The starting design is a 66-residue minibinder of three helices, set against a Nudix hydrolase domain-containing protein from Gammaproteobacteria.

Target: MTEFSGCKLALILNGKLLVYKRDFSDSIPFSGMYDLPGGGREGEESPVECVLRELEEEFGLQVSEERLSYCEKYALSSGSYGYFYAAKICEEELNMISFGNEGVSWQMMSIHDYLSKTDSIPHLKERIHKYLERAL

Starting design: MTREEREILFHMGQYTPESAARFLRLQLAIARRALRSGDLEEAEDALRIAANFLRGYRRAHPELFQ

Structure prediction before any mutation:
């Protein structure tokens, strides 16, 4: 119960999320659906190290941990834990994205649109709803 | 364990058997509606999503598949 399995990150600018469309593949869950930066834990890395490593690998962005303004640790049905982070991104960083080979495309999608689409990954919508309620 | 496999297990760990079934039923409902309206591309997408979810869920919960 003290270990974690993975992390996801809501990168936000002006009410829009950085999202990517997963590959169309017969071998992966949620193929062709909209995902957030992040992924599974590797080695002995901390949750912060995990999410920032995934951000660099997937988008070529090097972001310091001070940029993370929200953190939710939550229990998985598997008995492990996940970590959900949020941070602001700027236009200059968007222009510097070097998208990796782990998806079809990326975009800045409004949070409202992400939450309303049937092809957005459902458990990420749940985490985003929790983030939006964070002051309440 | 590979990077891909860790990511699959992380995503599948978000779902109980009940919530997994609910997700699958939604995809099947989308496929059925798309077939009735003749939108074969939408039907194909929904069926692919359902099948790939089941394969990932089997990898995370092999004990549920006899």
């Amino acid at each position: 119960m003290t270990e974690f399995s993975g992390c996801k990150l809501a990168l936000i600018l002006n009410g829009k999320l950085l999202v990517y469309k997963r590959d169309f593949s017969d071998s992966i869950p949620f193929s062709g659906m909209y995902d957030l930066p992040g992924g599974g834990r590797e080695g002995e890395e901390s949750p912060v190290e995990c999410v920032l490593r995934e951000l660099e690998e997937e988008f070529g962005l090097q972001v310091s941990e001070e940029r993370l303004s929200y953190c939710e640790k939550y229990a998985l049905s598997s008995g492990s834990y996940g970590y959900f982070y949020a941070a602001k991104i700027c236009e200059e960083e968007l222009n510097m994205i070097s998208f990796g080979n782990e998806g079809v495309s990326w975009q800045m999608m409004s949070i409202h649109d992400y939450l309303s689409k049937t092809d957005s990954i459902p458990h990420l919508k749940e985490r985003i709803h929790k983030y939006l309620e964070r002051a309440l | 364990m590979t990077r891909e496999e860790r990511e699959i297990l992380f995503h599948m760990g978000q779902y109980t058997p009940e919530s997994a079934a609910r997700f699958l039923r939604l995809q099947l409902a989308i496929a059925r509606r798309a077939l009735r309206s003749g939108d074969l591309e939408e039907a194909e997408d929904a069926l692919r999503i359902a099948a790939n979810f089941l394969r990932g869920y089997r990898r995370a919960h092999p004990e549920l598949f006899q």

The binder's first helix makes most of the contacts, running from the target's acidic patch around Glu42 and Glu57 to its Ser77 and His123. The other two helices lie by the target loop bearing Phe30. All structures and binding effects here are computed, and only experiments could confirm them. Each design applies swaps to the template, the best binder so far.

## Design 1

Q: The backbone of binder Gly13 hydrogen-bonds to target Ser77. What does G13S do?

A: It is predicted to be neutral, so the template stands. Serine keeps those bonds and adds packing on target Leu76, suggesting room for a small side chain.

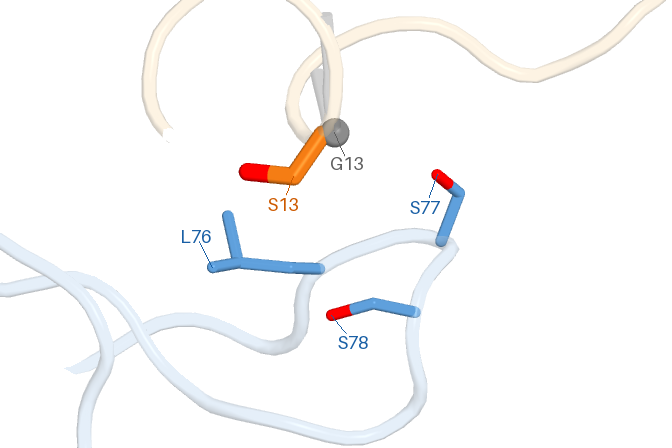
G13S beside target Leu76, Ser77 and Ser78, with the old side chain gray, the new one orange and target residues blue. These views use one predicted model apiece and draw its polar contacts as dashes; the text counts only contacts that most of the models share.

## Design 2

Q: Binder Arg6 pairs with target Glu42, Tyr15 packs on target Phe30 and His123, Ile49 meets target Met33, and Asn52 hydrogen-bonds to the Phe30 loop. How does R6E/Y15H/I49L/N52P fare?

A: It is far inferior by the score, with no reliable placement on the target. Possible causes include the charge reversal near Glu42 and a proline disrupting the third helix.

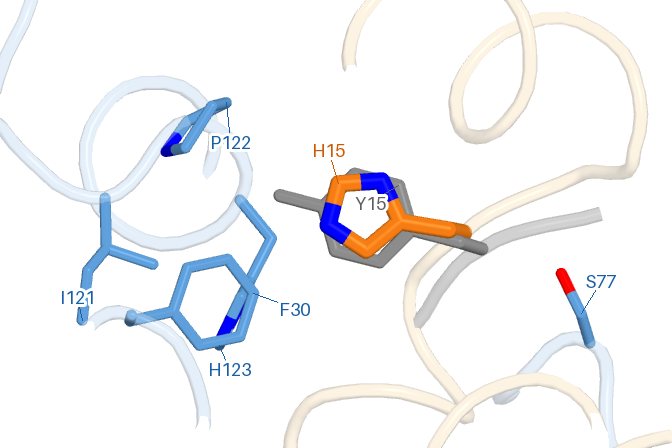
Y15H with target Phe30, Ser77 and His123.

## Design 3

Q: Binder His11 rests on target Phe30 and hydrogen-bonds to target Asp35 and His123. What follows from H11M?

A: This design outperforms in silico and becomes the template. Methionine gives up both bonds but packs on target Arg22 and Phe30, while binder Gln14 and Tyr15 gain hydrogen bonds to target Arg127 and His123, respectively. An uncharged side chain without a ring may fit here more easily.

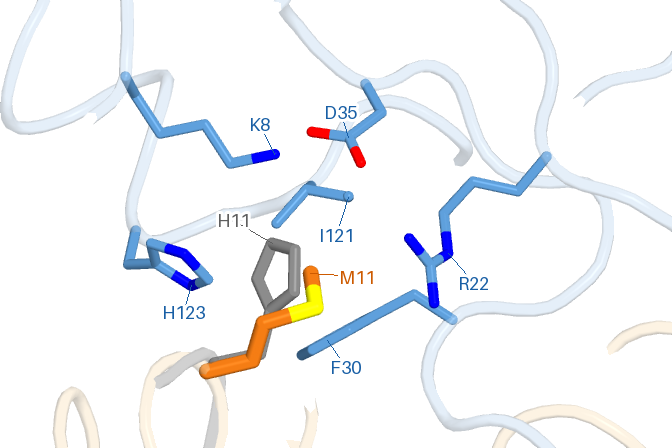
H11M with target Arg22, Phe30, Asp35 and His123.

## Design 4

Q: Binder Glu4 grazes target Ile28, Phe10 covers target Ser5 to Lys8 and Leu76, and Tyr15 lies against target Phe30 and His123. What about E4Y/F10Y/Y15W?

A: The set is expected to hurt badly. Tyr4 packs on Ile28, but Tyr10 loses Leu76, and Trp15 shifts its packing from His123 to target Pro122. The larger rings at 10 and 15 may fit their sites poorly.

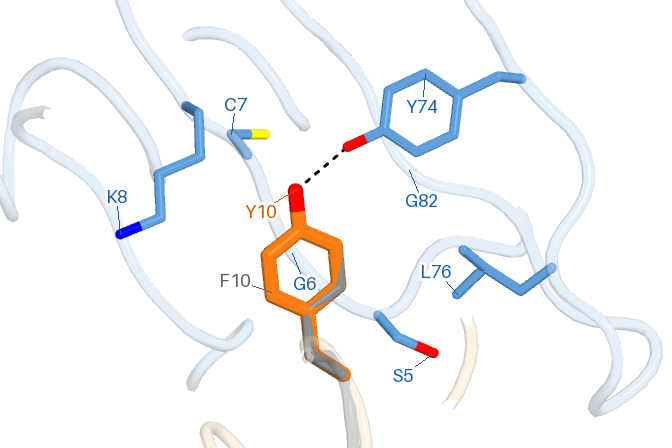
F10Y with target Ser5 to Lys8 and Leu76.

## Design 5

Q: Binder Ile8, Met11 and Met12 together cover target Arg22, Pro29 and Phe30, and Tyr15 hydrogen-bonds to target His123. How does I8D/M11E/M12L/Y15F compare?

A: It is predicted to be strongly deleterious. Asp8 hardly reaches Pro29, Leu12 loses Phe30, and Phe15 loses His123. Glu11 pairs with target Lys8 but sits near target Asp35, so repulsion may compound the lost packing.

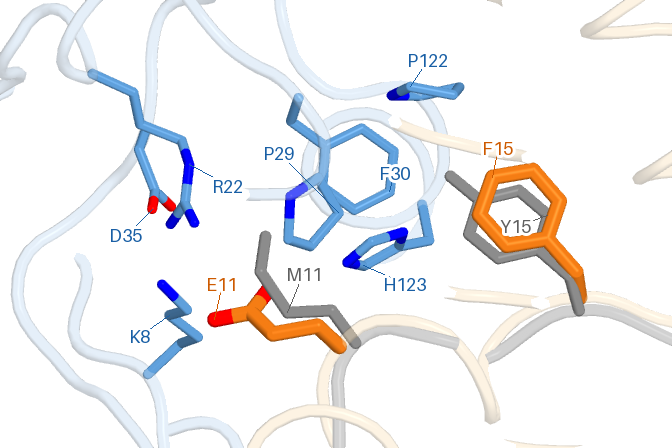
M11E/Y15F with target Lys8, Phe30, Asp35 and His123.

## Design 6

Q: Binder Arg3 pairs with several target glutamates, Phe10 packs on target Leu76, and Gln14 and Tyr15 engage target Tyr74 and His123. What comes of R3Y/F10L/Q14L/Y15F?

A: It underperforms severely in silico, and its position on the target is uncertain. Removing a charge, a ring and two hydrogen-bonding groups at once probably costs too much.

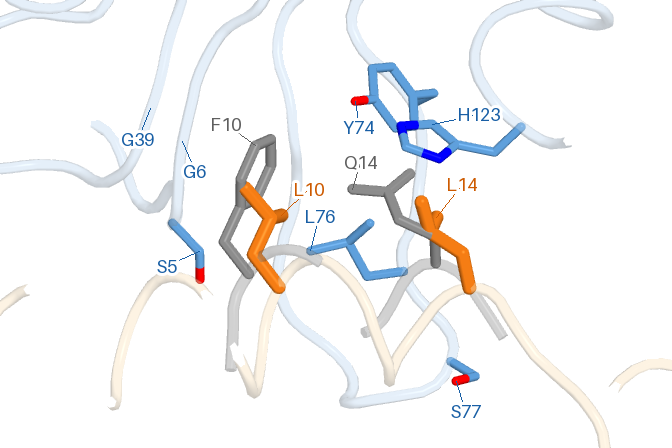
F10L/Q14L with target Tyr74, Leu76 and His123.

## Design 7

Q: Binder Arg3 forms salt bridges with target Glu42, Glu54, Glu57 and Glu102, while Ile8 touches target Pro29 and Ile49 target Met33. What is the effect of R3D/I8F/I49V?

A: By the score, it is far inferior. Phe8 and Val49 keep their partners, but Asp3 loses the salt bridges and puts a negative charge beside target Glu42, the likeliest cause.

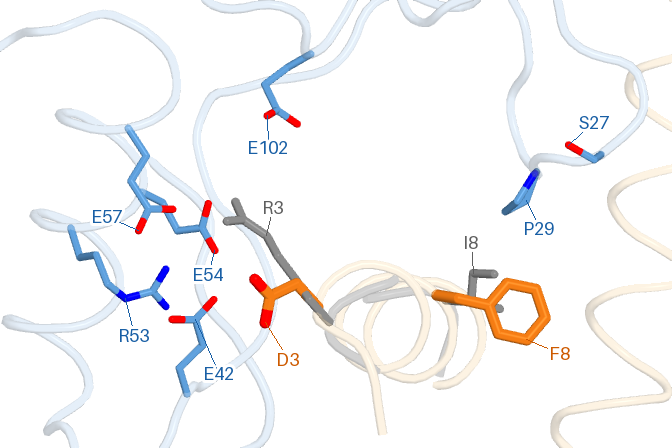
R3D/I8F with target Pro29, Glu42, Glu54 and Glu57.

## Design 8

Q: Binder Met11 packs on target Arg22 and Phe30, Gly13 bonds to target Ser77, Glu42 has no lasting contact, and Ile49 meets target Met33. How does M11N/G13A/E42Q/I49R do?

A: The prediction is essentially unchanged, and the template stays. Asn11 keeps Phe30, Ala13 adds target Leu76, Gln42 remains free, and Arg49 still packs on Met33. These positions seem tolerant, though gains and losses could cancel.

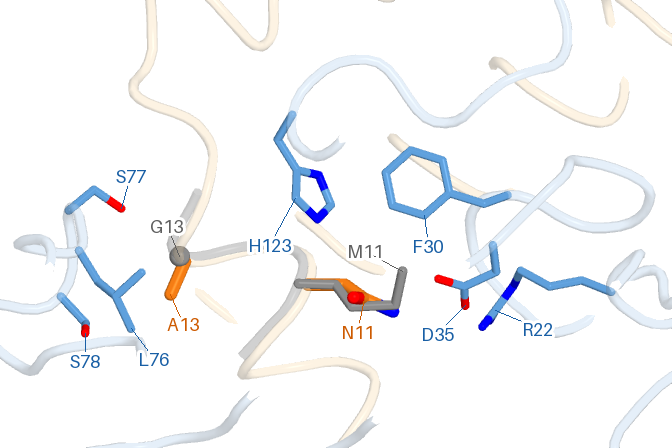
M11N/G13A with target Phe30, Leu76 and Ser77.

## Design 9

Q: Binder Arg3 faces the target's acidic patch, Met11 and Phe23 flank target Phe30, and Arg55 bonds to target Asp26's backbone. What does R3S/M11A/F23K/R55H bring?

A: A large loss is predicted, and no dependable binding position emerges. Losing the salt bridges and putting lysine against a nonpolar patch are both plausible reasons.

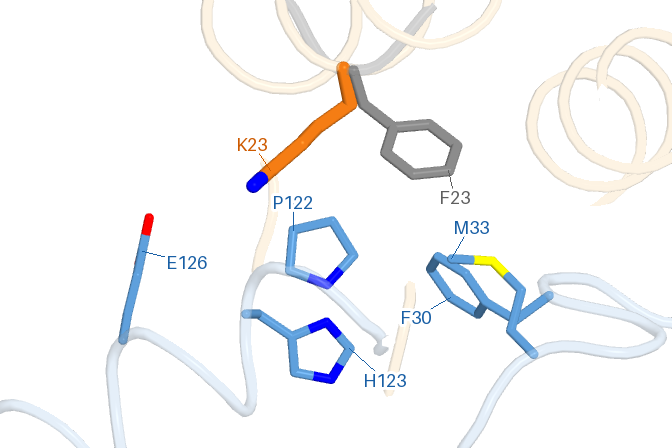
F23K, overlaid on the template's pose, with target Phe30, Met33 and Pro122.

## Design 10

Q: Binder Met11 and Met12 pack on target Phe30, and Gln14 hydrogen-bonds to target Tyr74 and Arg127. What happens with M11K/M12R/Q14A?

A: These swaps are expected to hurt greatly, and the model cannot place the binder with confidence. Two positive charges near Phe30 and target Arg22 may fit poorly, and alanine cannot make glutamine's bonds.

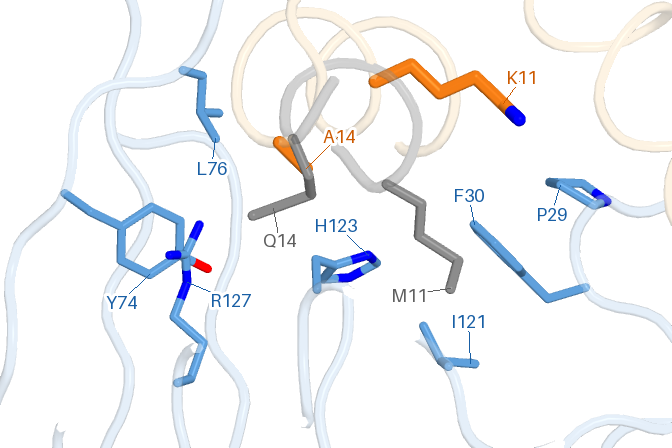
M11K/Q14A, overlaid on the template's pose, with target Phe30, Tyr74 and Arg127.

## Design 11

Q: Binder Gly13 bonds to target Ser77, while Glu41 and Gly56 make no lasting contact. Where does G13S/E41P/G56F land?

A: It is superior by the score, and all three swaps enter the template. Ser13 keeps the backbone bonds, Pro41 stays clear of the target, and Phe56 packs on target Ser27, Ile28 and Pro29. Since G13S alone was neutral, the new ring is the likeliest contributor, though it is not tested separately.

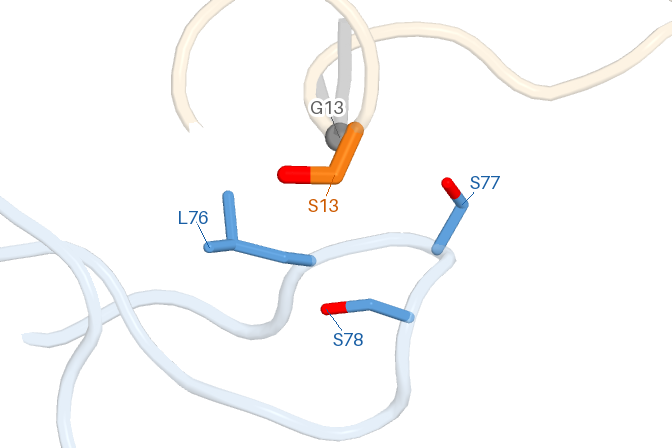
G13S with target Leu76, Ser77 and Ser78.

## Design 12

Q: Binder Phe10 spans target Ser5 to Lys8, Gly39 and Leu76, and Met11 covers target Arg22, Pro29 and Phe30. Binder Ile30 touches target Thr118, and Ile49 target Met33 and Asp119. What about F10N/M11V/I30Y/I49M?

A: The design underperforms in silico. Tyr30 and Met49 keep their partners, but Val11 loses Arg22 and Asn10 reaches only Ser5. One new hydrogen bond there probably cannot replace the ring's broad packing.

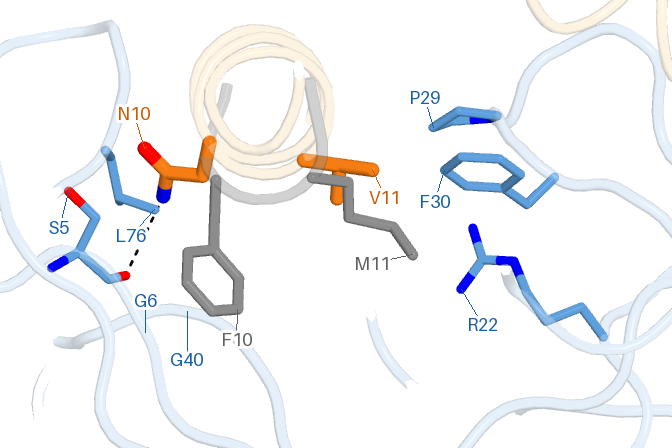
F10N/M11V with target Ser5, Arg22, Phe30 and Leu76.

## Design 13

Q: Binder Met12 rests on target Phe30, Asn52 hydrogen-bonds to target Ile28, Phe30 and Ser31, and Phe56 packs on the same loop. How does M12F/N52V/F56W fare?

A: The combination is predicted to be highly deleterious. Phe12 moves to target Pro29, Val52 packs without hydrogen bonds, and Trp56 trades its packing for a bond to target Ser27's backbone. The grip on this loop probably suffers.

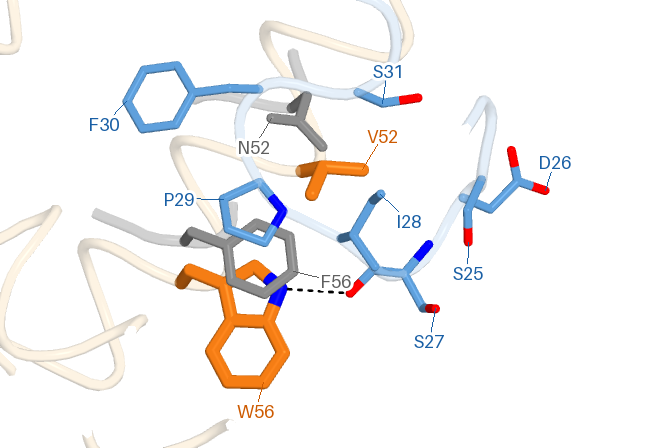
N52V/F56W with the target loop from Ser25 to Ser31.

## Design 14

Q: Binder Arg6 bonds to target Arg41's backbone, Phe23 packs on target Pro122, Arg48 engages target Phe24 and Ser31, and Arg55 pairs with target Asp26. What does R6N/F23I/R48Q/R55Q change?

A: In silico it is about level with the template, which stays. Asn6 and Gln55 still bond to the target backbone, Ile23 retains Pro122, and Gln48 loses contact. These three positive charges appear dispensable.

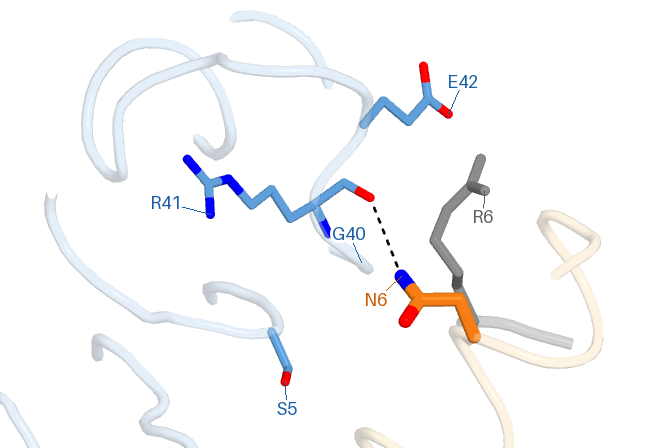
R6N with target Gly40, Arg41 and Glu42.

## Design 15

Q: Binder Ile8 packs on target Pro29. Does I8V matter?

A: The swap is predicted to be neutral and is not kept. Valine still reaches Pro29, so the extra carbon seems unnecessary.

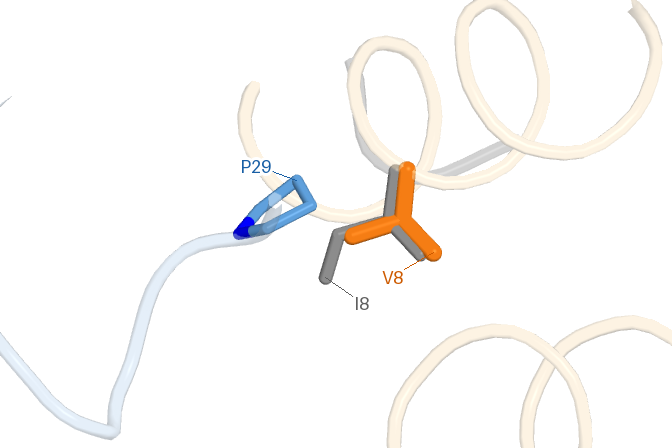
I8V beside target Pro29.

## Design 16

Q: Binder Met11 covers target Arg22, Pro29 and Phe30, Gln27 grazes target Thr118, and Glu42 and His61 have no lasting contact. What results from M11N/Q27F/E42R/H61F?

A: The set is expected to help and is carried forward. Asn11 keeps Pro29 and Phe30, Phe27 packs on Thr118, and Arg42 and Phe61 brush target Thr118 and Ser77, respectively. Binder Glu7 shifts from Arg22 to target Gly39 and Gly40. The added packing may contribute, but the contacts single out no one swap.

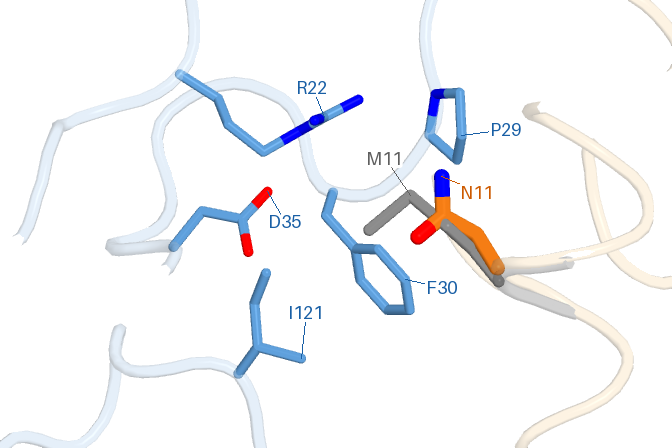
M11N with target Arg22, Pro29 and Phe30.

## What the target wants

Design 16 is the best overall, far superior to the start by the score, with a confidently predicted interface. It carries H11N/G13S/Q27F/E41P/E42R/G56F/H61F.

Final design: MTREEREILFNMSQYTPESAARFLRLFLAIARRALRSGDLPRAEDALRIAANFLRFYRRAFPELFQ

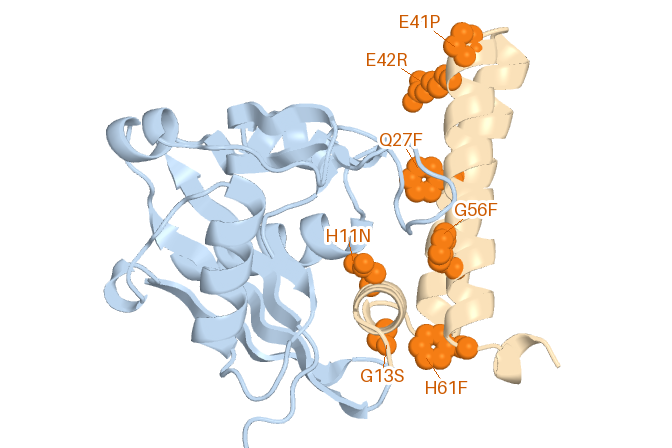
The final complex, with the target pale blue, the binder pale orange and side chains that differ from the start as orange spheres.

Most swaps came in groups, so preferences at single positions are inferences. In and just after the binder's first helix, the predictions favor arginine at 3 for the acidic patch, phenylalanine at 10 against target Leu76, and uncharged methionine or asparagine at 11 beside target Phe30. They also favor methionine at 12, a small residue at 13 bonding to target Ser77, and glutamine and tyrosine at 14 and 15 for target Tyr74 and His123.

Further along the binder, they favor nonpolar side chains at 23 and 27, against target Pro122 and Thr118, with Asn52 bonding to the Phe30 loop and Phe56 packing on it. Binder positions 6, 8, 48, 49 and 55 accept some variation. The predictions argue against acids at 3 or 6, charges at 11 and 12, larger or smaller replacements for Phe10 and Tyr15, and removing the hydrogen bonds of Gln14 or Asn52.